# Mutational analysis of a nanobody designed against a Bacteroidota 2OG-Fe(II) oxygenase

The surface that the nanobody covers on this 2OG-Fe(II) oxygenase from Bacteroidota spans a helical segment, several neighbouring strands and adjoining loops. Aromatic and aliphatic side chains make up much of it, interspersed with polar and charged groups. Every structure and every judgement of binding here comes from computation rather than experiment.

Target sequence, possibly one domain of the enzyme: MIKGVRNNERVLYKDQAYATFIWERLKNFAPEGKDSRNASGVNELFRFYKYSTGQRFKMHKDGSFERNRFEASQYTFMIYLNEAYTGGETIFASGEVIRPETGTALVFHHPLRHEGSMLTAGVKYVLRTDIMYK

Starting nanobody (VHH) sequence: QVQLVESGGGLVQAGGSLRLSCAASGYTDDILIMGWFRQAPGKEREGVAAMFGDGRFTLYADSVKGRFTISRDKGKNTVYLQMDSLKPEDTATYYCAAPSMEDDSGVKQQWGQGTQVTVSS

Backbone model:
Amino acid sequence: MIKGVRNNERVLYKDQAYATFIWERLKNFAPEGKDSRNASGVNELFRFYKYSTGQRFKMHKDGSFERNRFEASQYTFMIYLNEAYTGGETIFASGEVIRPETGTALVFHHPLRHEGSMLTAGVKYVLRTDIMYK
Amino acid sequence: QVQLVESGGGLVQAGGSLRLSCAASGYTDDILIMGWFRQAPGKEREGVAAMFGDGRFTLYADSVKGRFTISRDKGKNTVYLQMDSLKPEDTATYYCAAPSMEDDSGVKQQWGQGTQVTVSS
Repeated sequence: MIKGVRNNERVLYKDQAYATFIWERLKNFAPEGKDSRNASGVNELFRFYKYSTGQRFKMHKDGSFERNRFEASQYTFMIYLNEAYTGGETIFASGEVIRPETGTALVFHHPLRHEGSMLTAGVKYVLRTDIMYK
Repeated sequence: QVQLVESGGGLVQAGGSLRLSCAASGYTDDILIMGWFRQAPGKEREGVAAMFGDGRFTLYADSVKGRFTISRDKGKNTVYLQMDSLKPEDTATYYCAAPSMEDDSGVKQQWGQGTQVTVSS
């Protein structure tokens, strides 16, 4: 755990059924993979993030999930699960700011630097996984 | 102690409708993911529909898209599955599922006991 980068709570949740559901909706929209690889699925290892007031996720890059030497993730998929809070924007290093709305999904390349801004009121929940490539 | 209880199953003619309910109790946090799954005899359990957040993001299996609708009461832990234009292929035991944030041991998928749906031709 890298405490200096984030102080929100994270819980891992493995669920192949939800990964399959998401993949069936994403597969026609999944970004073209870097290095001539093709999108092959959604990572069944989900990350639930819970932000309480005063918590944040500092500017960072996402890591790749490497399943094996032939299959690894390249894009982050995340969904805001609620919106009744203050703060908690997703801010990219480019300066783009995404204000959370319940059910909004983001897809971005893992190395794209971003942060989750400090929550000043309420509780924020985010579901994150990865788009897999091979 | 968390509990999910399905209801609303039964026997229906092809082309008919049923509405399933799933009542959740014992959860200490808001339930942010609710799903319906089904299992026919001799087959693996499959996802049917899922709902994230307050219901603004939903997913459906292709086999039920346009016929089934997942919904919930605002601010409540009851989720529904409206099943229209039912086909004999929809015959299965239907389960609702939701993860629970039990403690430091992580997230565990909780399952109901199931409700039988039988669609006659």

Residues are numbered sequentially along each chain, without an antibody numbering scheme. All mutations are in the binder, and target residues are identified as such. Each trial is made from, and compared with, the best design so far, called the reference.

## 1. G53→N, L59→S and V107→A

Combining G53→N and L59→S in CDR2 with V107→A in CDR3 gives a design that ranks lower than the start. In the reference, G53 grazes target L81 and T102, L59 rests on the target helix at F21, I22 and R25, and V107 lies against target V11 and Y13. The variant cannot be placed reliably, so its contacts are unknown and no single mutation can be blamed. None is kept.

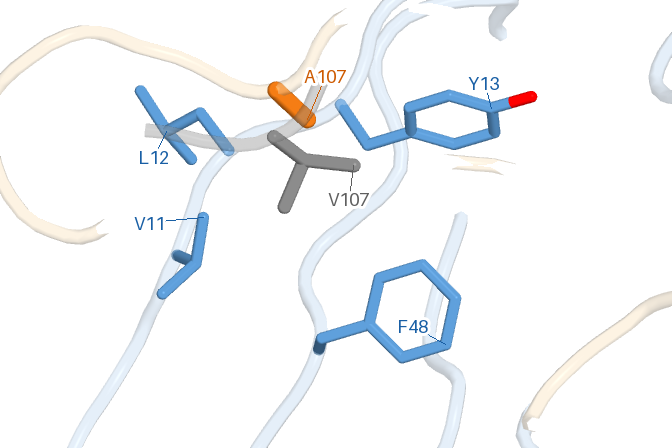
V107→A near target V11, L12, Y13 and F48, with the variant laid onto the reference pose; the old side chain is gray, the new one orange and the target residues blue. Each close-up shows one of several predicted models, with close polar atoms joined by dashes; the text counts only contacts that most of the models share.

## 2. I33→A

The CDR1 mutation I33→A is predicted to weaken binding and is discarded. Isoleucine reaches both Y18 on the target helix and L127 on a target strand, whereas the alanine variant has no dependable pose. A methyl group is probably too small to fill the space between these hydrophobic side chains.

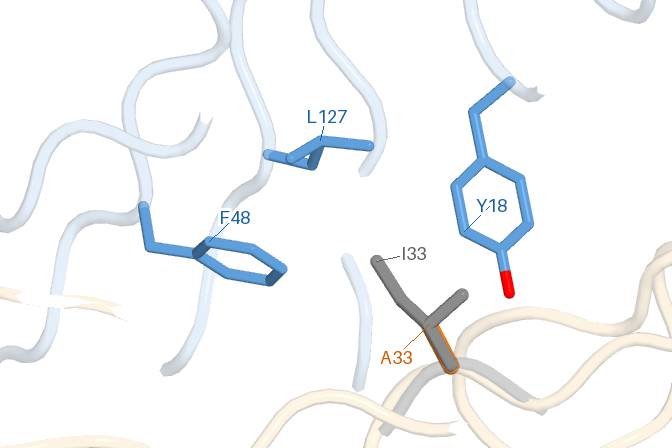
I33→A beside target Y18, F48 and L127, with the variant superimposed on the reference pose.

## 3. D29→F, L59→K and Q109→Y

With D29→F in CDR1, L59→K in CDR2 and Q109→Y in CDR3, the design ranks worse. Beforehand, D29 only skims target K50 and Y125, L59 sits on the helix, and Q109 hydrogen-bonds to target Y13 and D15. A lysine near target R25 could be repelled, but the new pose is uncertain and the three effects cannot be separated. The start remains the reference.

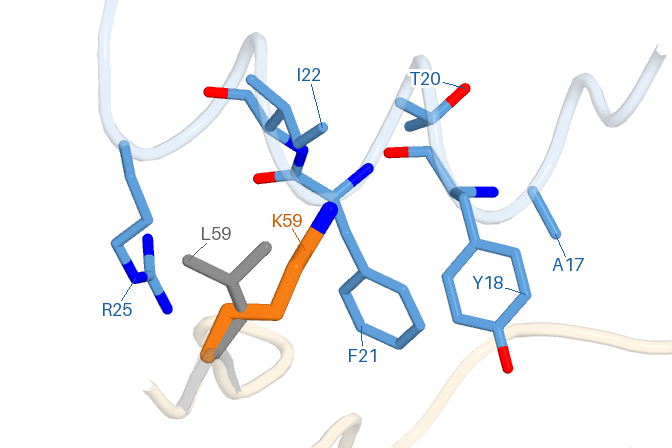
L59→K among target A17, Y18, T20, F21, I22 and R25, with the variant laid onto the reference pose.

## 4. D54→E, R56→G and F57→L

Three CDR2 mutations, D54→E, R56→G and F57→L, together rank far higher than the reference. D54 leans on target T102, which E54 only brushes. R56 forms a salt bridge with target E83 and lies against target T102, while glycine keeps just a faint contact with target T102 and G103. F57 meets target I79 and G103, and leucine retains the latter. Across the interface, binder V107 gains packing against target F48.

The mutated residues thus lose contacts, which does not explain the gain. A less bulky CDR2 may let the whole binder settle better, although this trial cannot apportion the credit. All three mutations enter the reference.

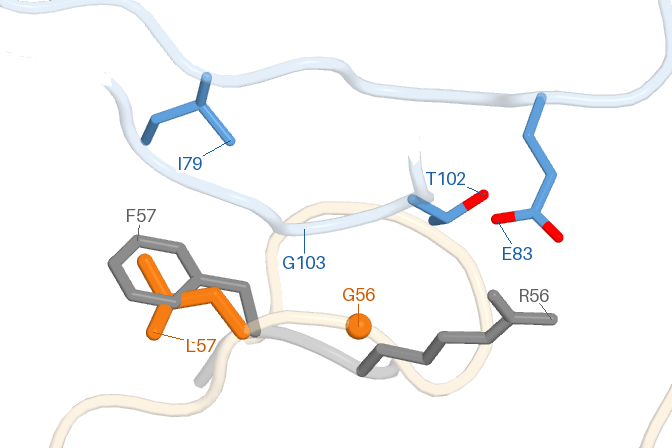
F57→L and R56→G with target I79, E83, T102 and G103.

## 5. D103→T

In CDR3, D103→T is predicted to be harmful and is not retained. Neither aspartate nor threonine holds a persistent contact with the target, so the contacts offer no explanation. An indirect effect on loop shape or charge is possible.

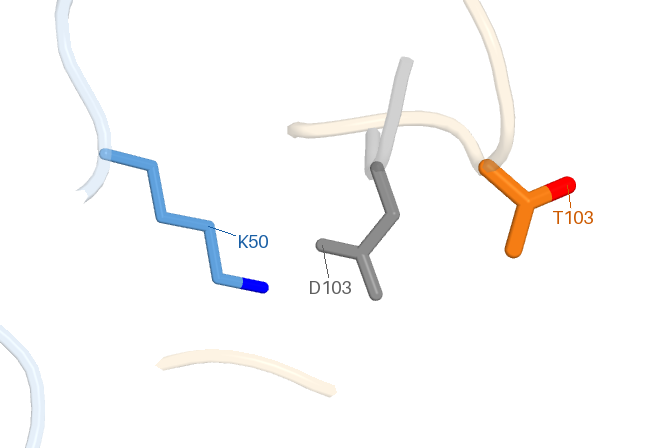
D103→T with target K50.

## 6. L59→N

L59→N in CDR2 is expected to reduce affinity sharply. Leucine covers target F21, I22 and R25, while the asparagine variant finds no convincing placement. Asparagine is close to leucine in size but ends in a planar, polar amide, which may be costly to bury here without well-placed hydrogen-bond partners. The reference is unchanged.

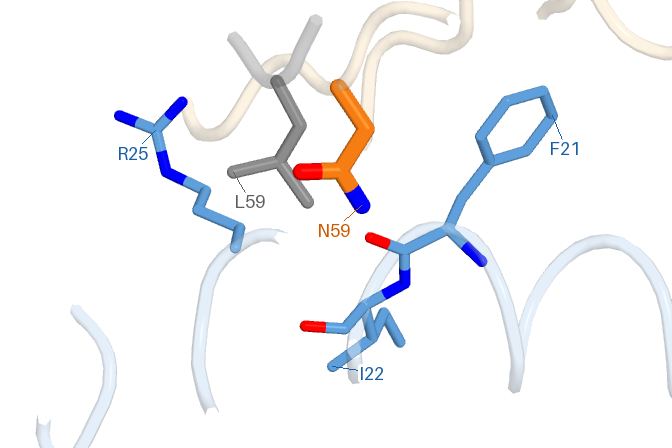
L59→N beside target F21, I22 and R25.

## 7. G106→A

The CDR3 mutation G106→A is predicted to be harmless, ranking about level with the reference. Glycine and alanine both make only glancing contact with target V11, so the added methyl group appears to fit without contributing. The reference keeps glycine.

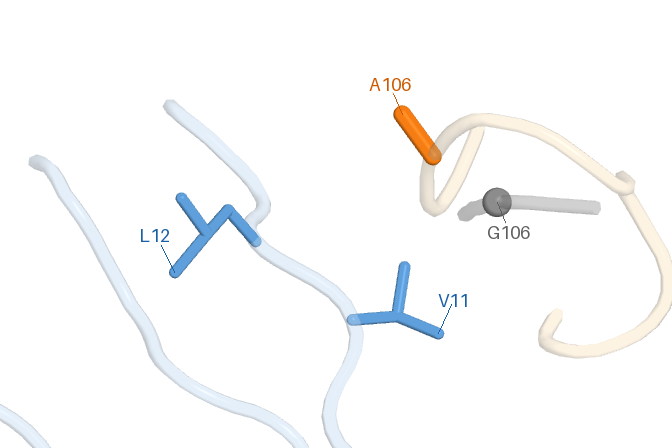
G106→A near target V11 and L12.

## 8. L32→R, D104→N and Q109→L

L32→R in CDR1, joined by D104→N and Q109→L in CDR3, ranks far worse and is set aside. In the reference, L32 nestles against target L81 and Y125, D104 has no lasting contact, and Q109 hydrogen-bonds to target Y13 and D15. No trustworthy pose emerges for the variant. Placing a charge at a hydrophobic contact and removing a hydrogen-bonding amide are both plausible causes, but neither is tested alone.

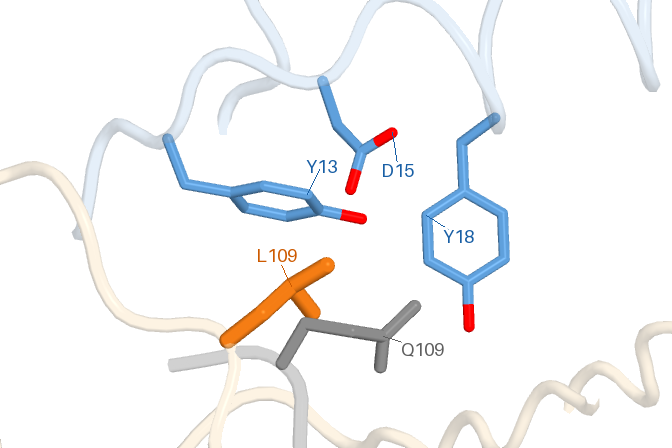
Q109→L with target Y13, D15 and Y18.

## 9. G56→H

G56→H in CDR2 ranks lower than the reference. Histidine presses against target T102, where glycine only approaches target T102 and G103, but binder I33 loses its packing on target F48. A side chain at this loop may gain local contact at the expense of the fit elsewhere. Glycine stays.

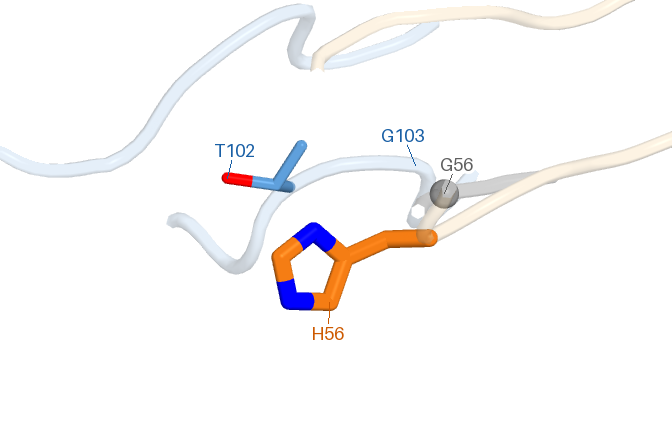
G56→H beside target T102 and G103.

## 10. L59→I

L59→I leaves predicted binding essentially unchanged. Isoleucine covers the same target residues as leucine, F21, I22 and R25, suggesting that the helix accepts either branching pattern in an aliphatic side chain of this size. The mutation is not carried forward.

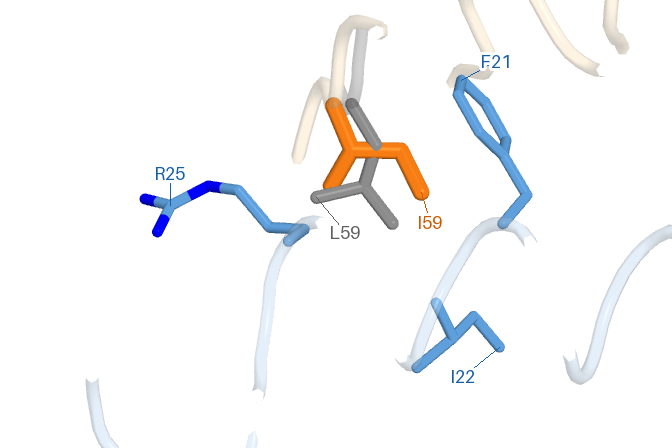
L59→I against target F21, I22 and R25.

## 11. G106→L

G106→L is predicted to weaken binding and is dropped. The light contact between glycine and target V11 disappears, leucine finds no stable partner, and the neighbouring binder residue V107 comes away from target F48. Since alanine is tolerated, the likelier difficulty is leucine's bulk disturbing CDR3, rather than a strict need for glycine.

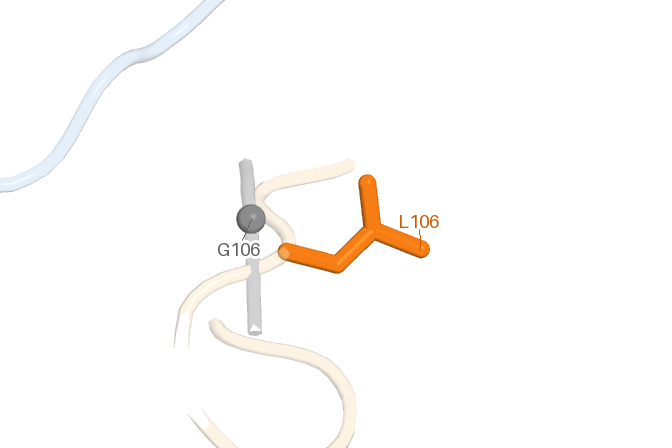
G106→L, with the old binder laid onto the new pose and no target residue close enough to be drawn.

## 12. L32→G, G53→W and V107→I

One mutation in each CDR, L32→G, G53→W and V107→I, produces a design that ranks far lower. Position 32 gives up its packing on target L81 and Y125, and W53 lacks even glycine's slight contact with target L81 and T102. Position 107 leaves target V11, Y13 and F48 and merely grazes target K14.

The binder shifts as a whole. Its A97 backbone gains a hydrogen bond to target Y18 and its Q109 packs against target D15, while its F52 parts from target I22. The new contacts apparently fail to replace the lost hydrophobic ones, though which mutation drives the shift is unresolved. None is adopted.

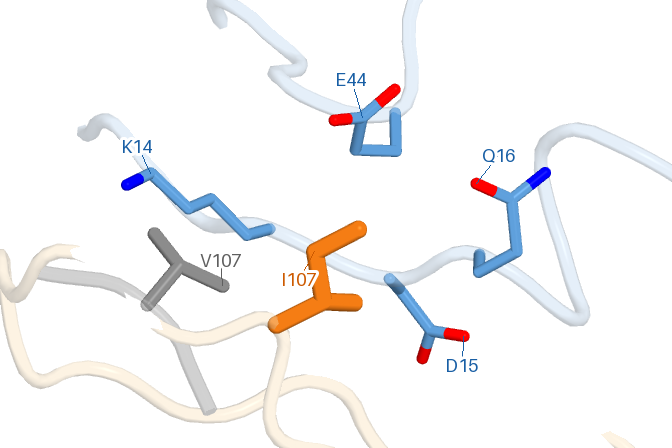
V107→I with target K14, D15, Q16 and E44, with the old binder laid onto the new pose.

## 13. G56→R

G56→R, which restores the starting residue, is expected to reduce affinity. Arginine recovers the salt bridge with target E83 and the packing on target T102, yet binder I33 loses target F48, just as it does with histidine at position 56. This reversal shows that glycine contributes to the reference's ranking, perhaps because a large side chain here hinders seating on the aromatic patch. The reference retains G56.

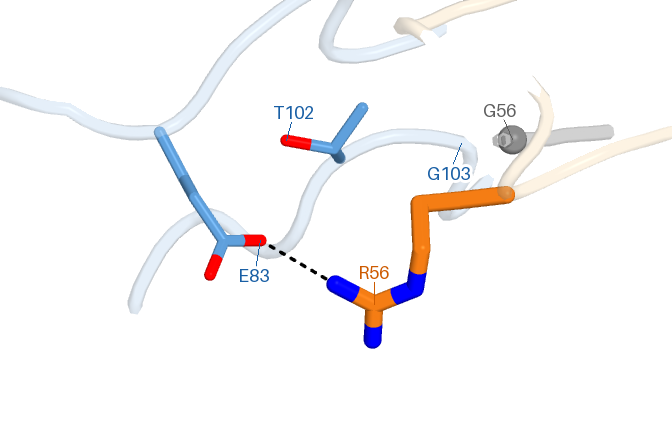
G56→R with target E83, T102 and G103.

## 14. L59→S

On its own, L59→S is predicted to strengthen binding greatly. Serine gives up leucine's contact with target I22, stays against target F21 and R25, and adds a hydrogen bond to the backbone of target F21. Nearby, binder F52 gains target F21, L57 reaches target R25, and the T58 backbone hydrogen-bonds to that same arginine. In exchange, F52 leaves target L81 and Q109 loses its hydrogen bond to target Y13.

The small hydroxyl side chain probably lets CDR2 draw closer to the helix, which leucine, isoleucine and the polar but larger asparagine may prevent. The lower ranking in trial 1 could reflect the accompanying mutations or the original CDR2. L59→S joins the reference.

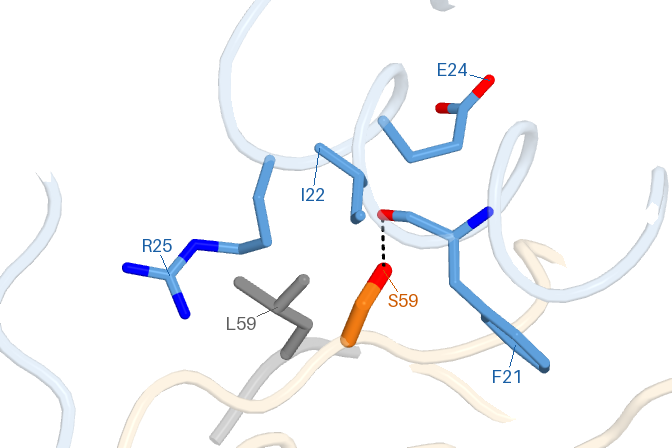
L59→S beside target F21, I22, E24 and R25.

## 15. P99→L

The CDR3 mutation P99→L ranks better. Proline packs only against target Y13, whereas leucine spans target Y13, Y18 and F48. The longer hydrophobic side chain plausibly fills the space among these rings, and removing proline may also free the backbone.

Contacts elsewhere rearrange. Binder D30 takes over from D29 in hydrogen-bonding to target Y125 and also packs against it, and E54 forms a backbone-to-backbone hydrogen bond with target L81. Binder I33 loses target L81 and L127. This design becomes the reference.

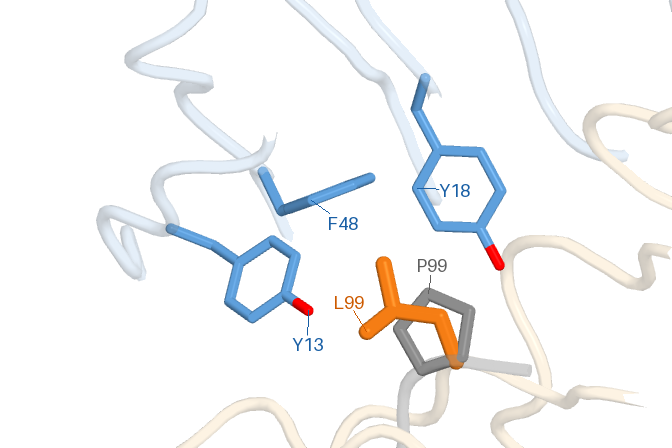
P99→L among target Y13, Y18 and F48.

## 16. V107→F

V107→F in CDR3 is predicted to be harmful and is not kept. Valine in this reference contacts target V11 and Y13, and phenylalanine adds target F48. Binder D62 gains a salt bridge with target K27, but M101 loses target F48 and D30 no longer packs against target Y125. The ring may simply compete for a surface that binder M101 already covers.

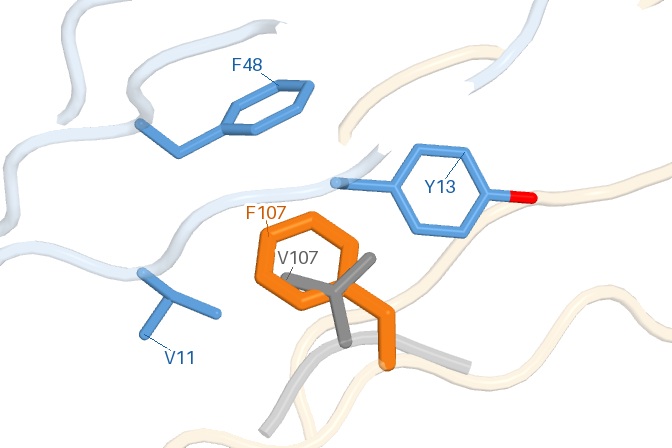
V107→F with target V11, Y13 and F48.

## The final design and what the target favours

The best design is that of trial 15, which carries D54→E, R56→G, F57→L, L59→S and P99→L. It ranks far higher than the start, and its interface is predicted with confidence.

Final sequence: QVQLVESGGGLVQAGGSLRLSCAASGYTDDILIMGWFRQAPGKEREGVAAMFGEGGLTSYADSVKGRFTISRDKGKNTVYLQMDSLKPEDTATYYCAALSMEDDSGVKQQWGQGTQVTVSS

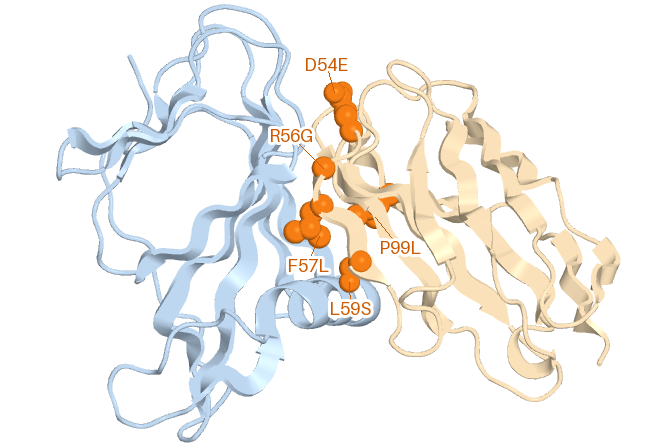
The whole final complex, with the target pale blue, the binder pale orange and the side chains that differ from the start as orange spheres.

The predictions favour hydrophobic coverage of the target's aromatic residues. In CDR1, L32 lies against target F48, L81 and Y125, and I33 against target Y18, where alanine appears too small. In CDR3, L99, M101 and V107 share the patch around target V11, Y13 and F48, with leucine preferred to proline at 99 and valine to phenylalanine at 107. Binder F37, A50 and F52 cover the helix, although they, like M101, are never varied.

In CDR2, the predictions favour small side chains at two positions: glycine at 56, facing target T102, and serine at 59, bonded to the backbone of target F21. Backbone hydrogen bonds from binder E54 and T58 support this region. Other modelled polar links join binder D30 to target Y125, Q109 to target Y18 and framework K65 to target E24, though their individual worth is untested.

The predictions disfavour bulky residues at binder positions 56 and 106, asparagine at 59 and threonine in place of D103. On this surface, an added salt bridge or aromatic contact is not expected to help when it comes at the cost of existing packing around target F48.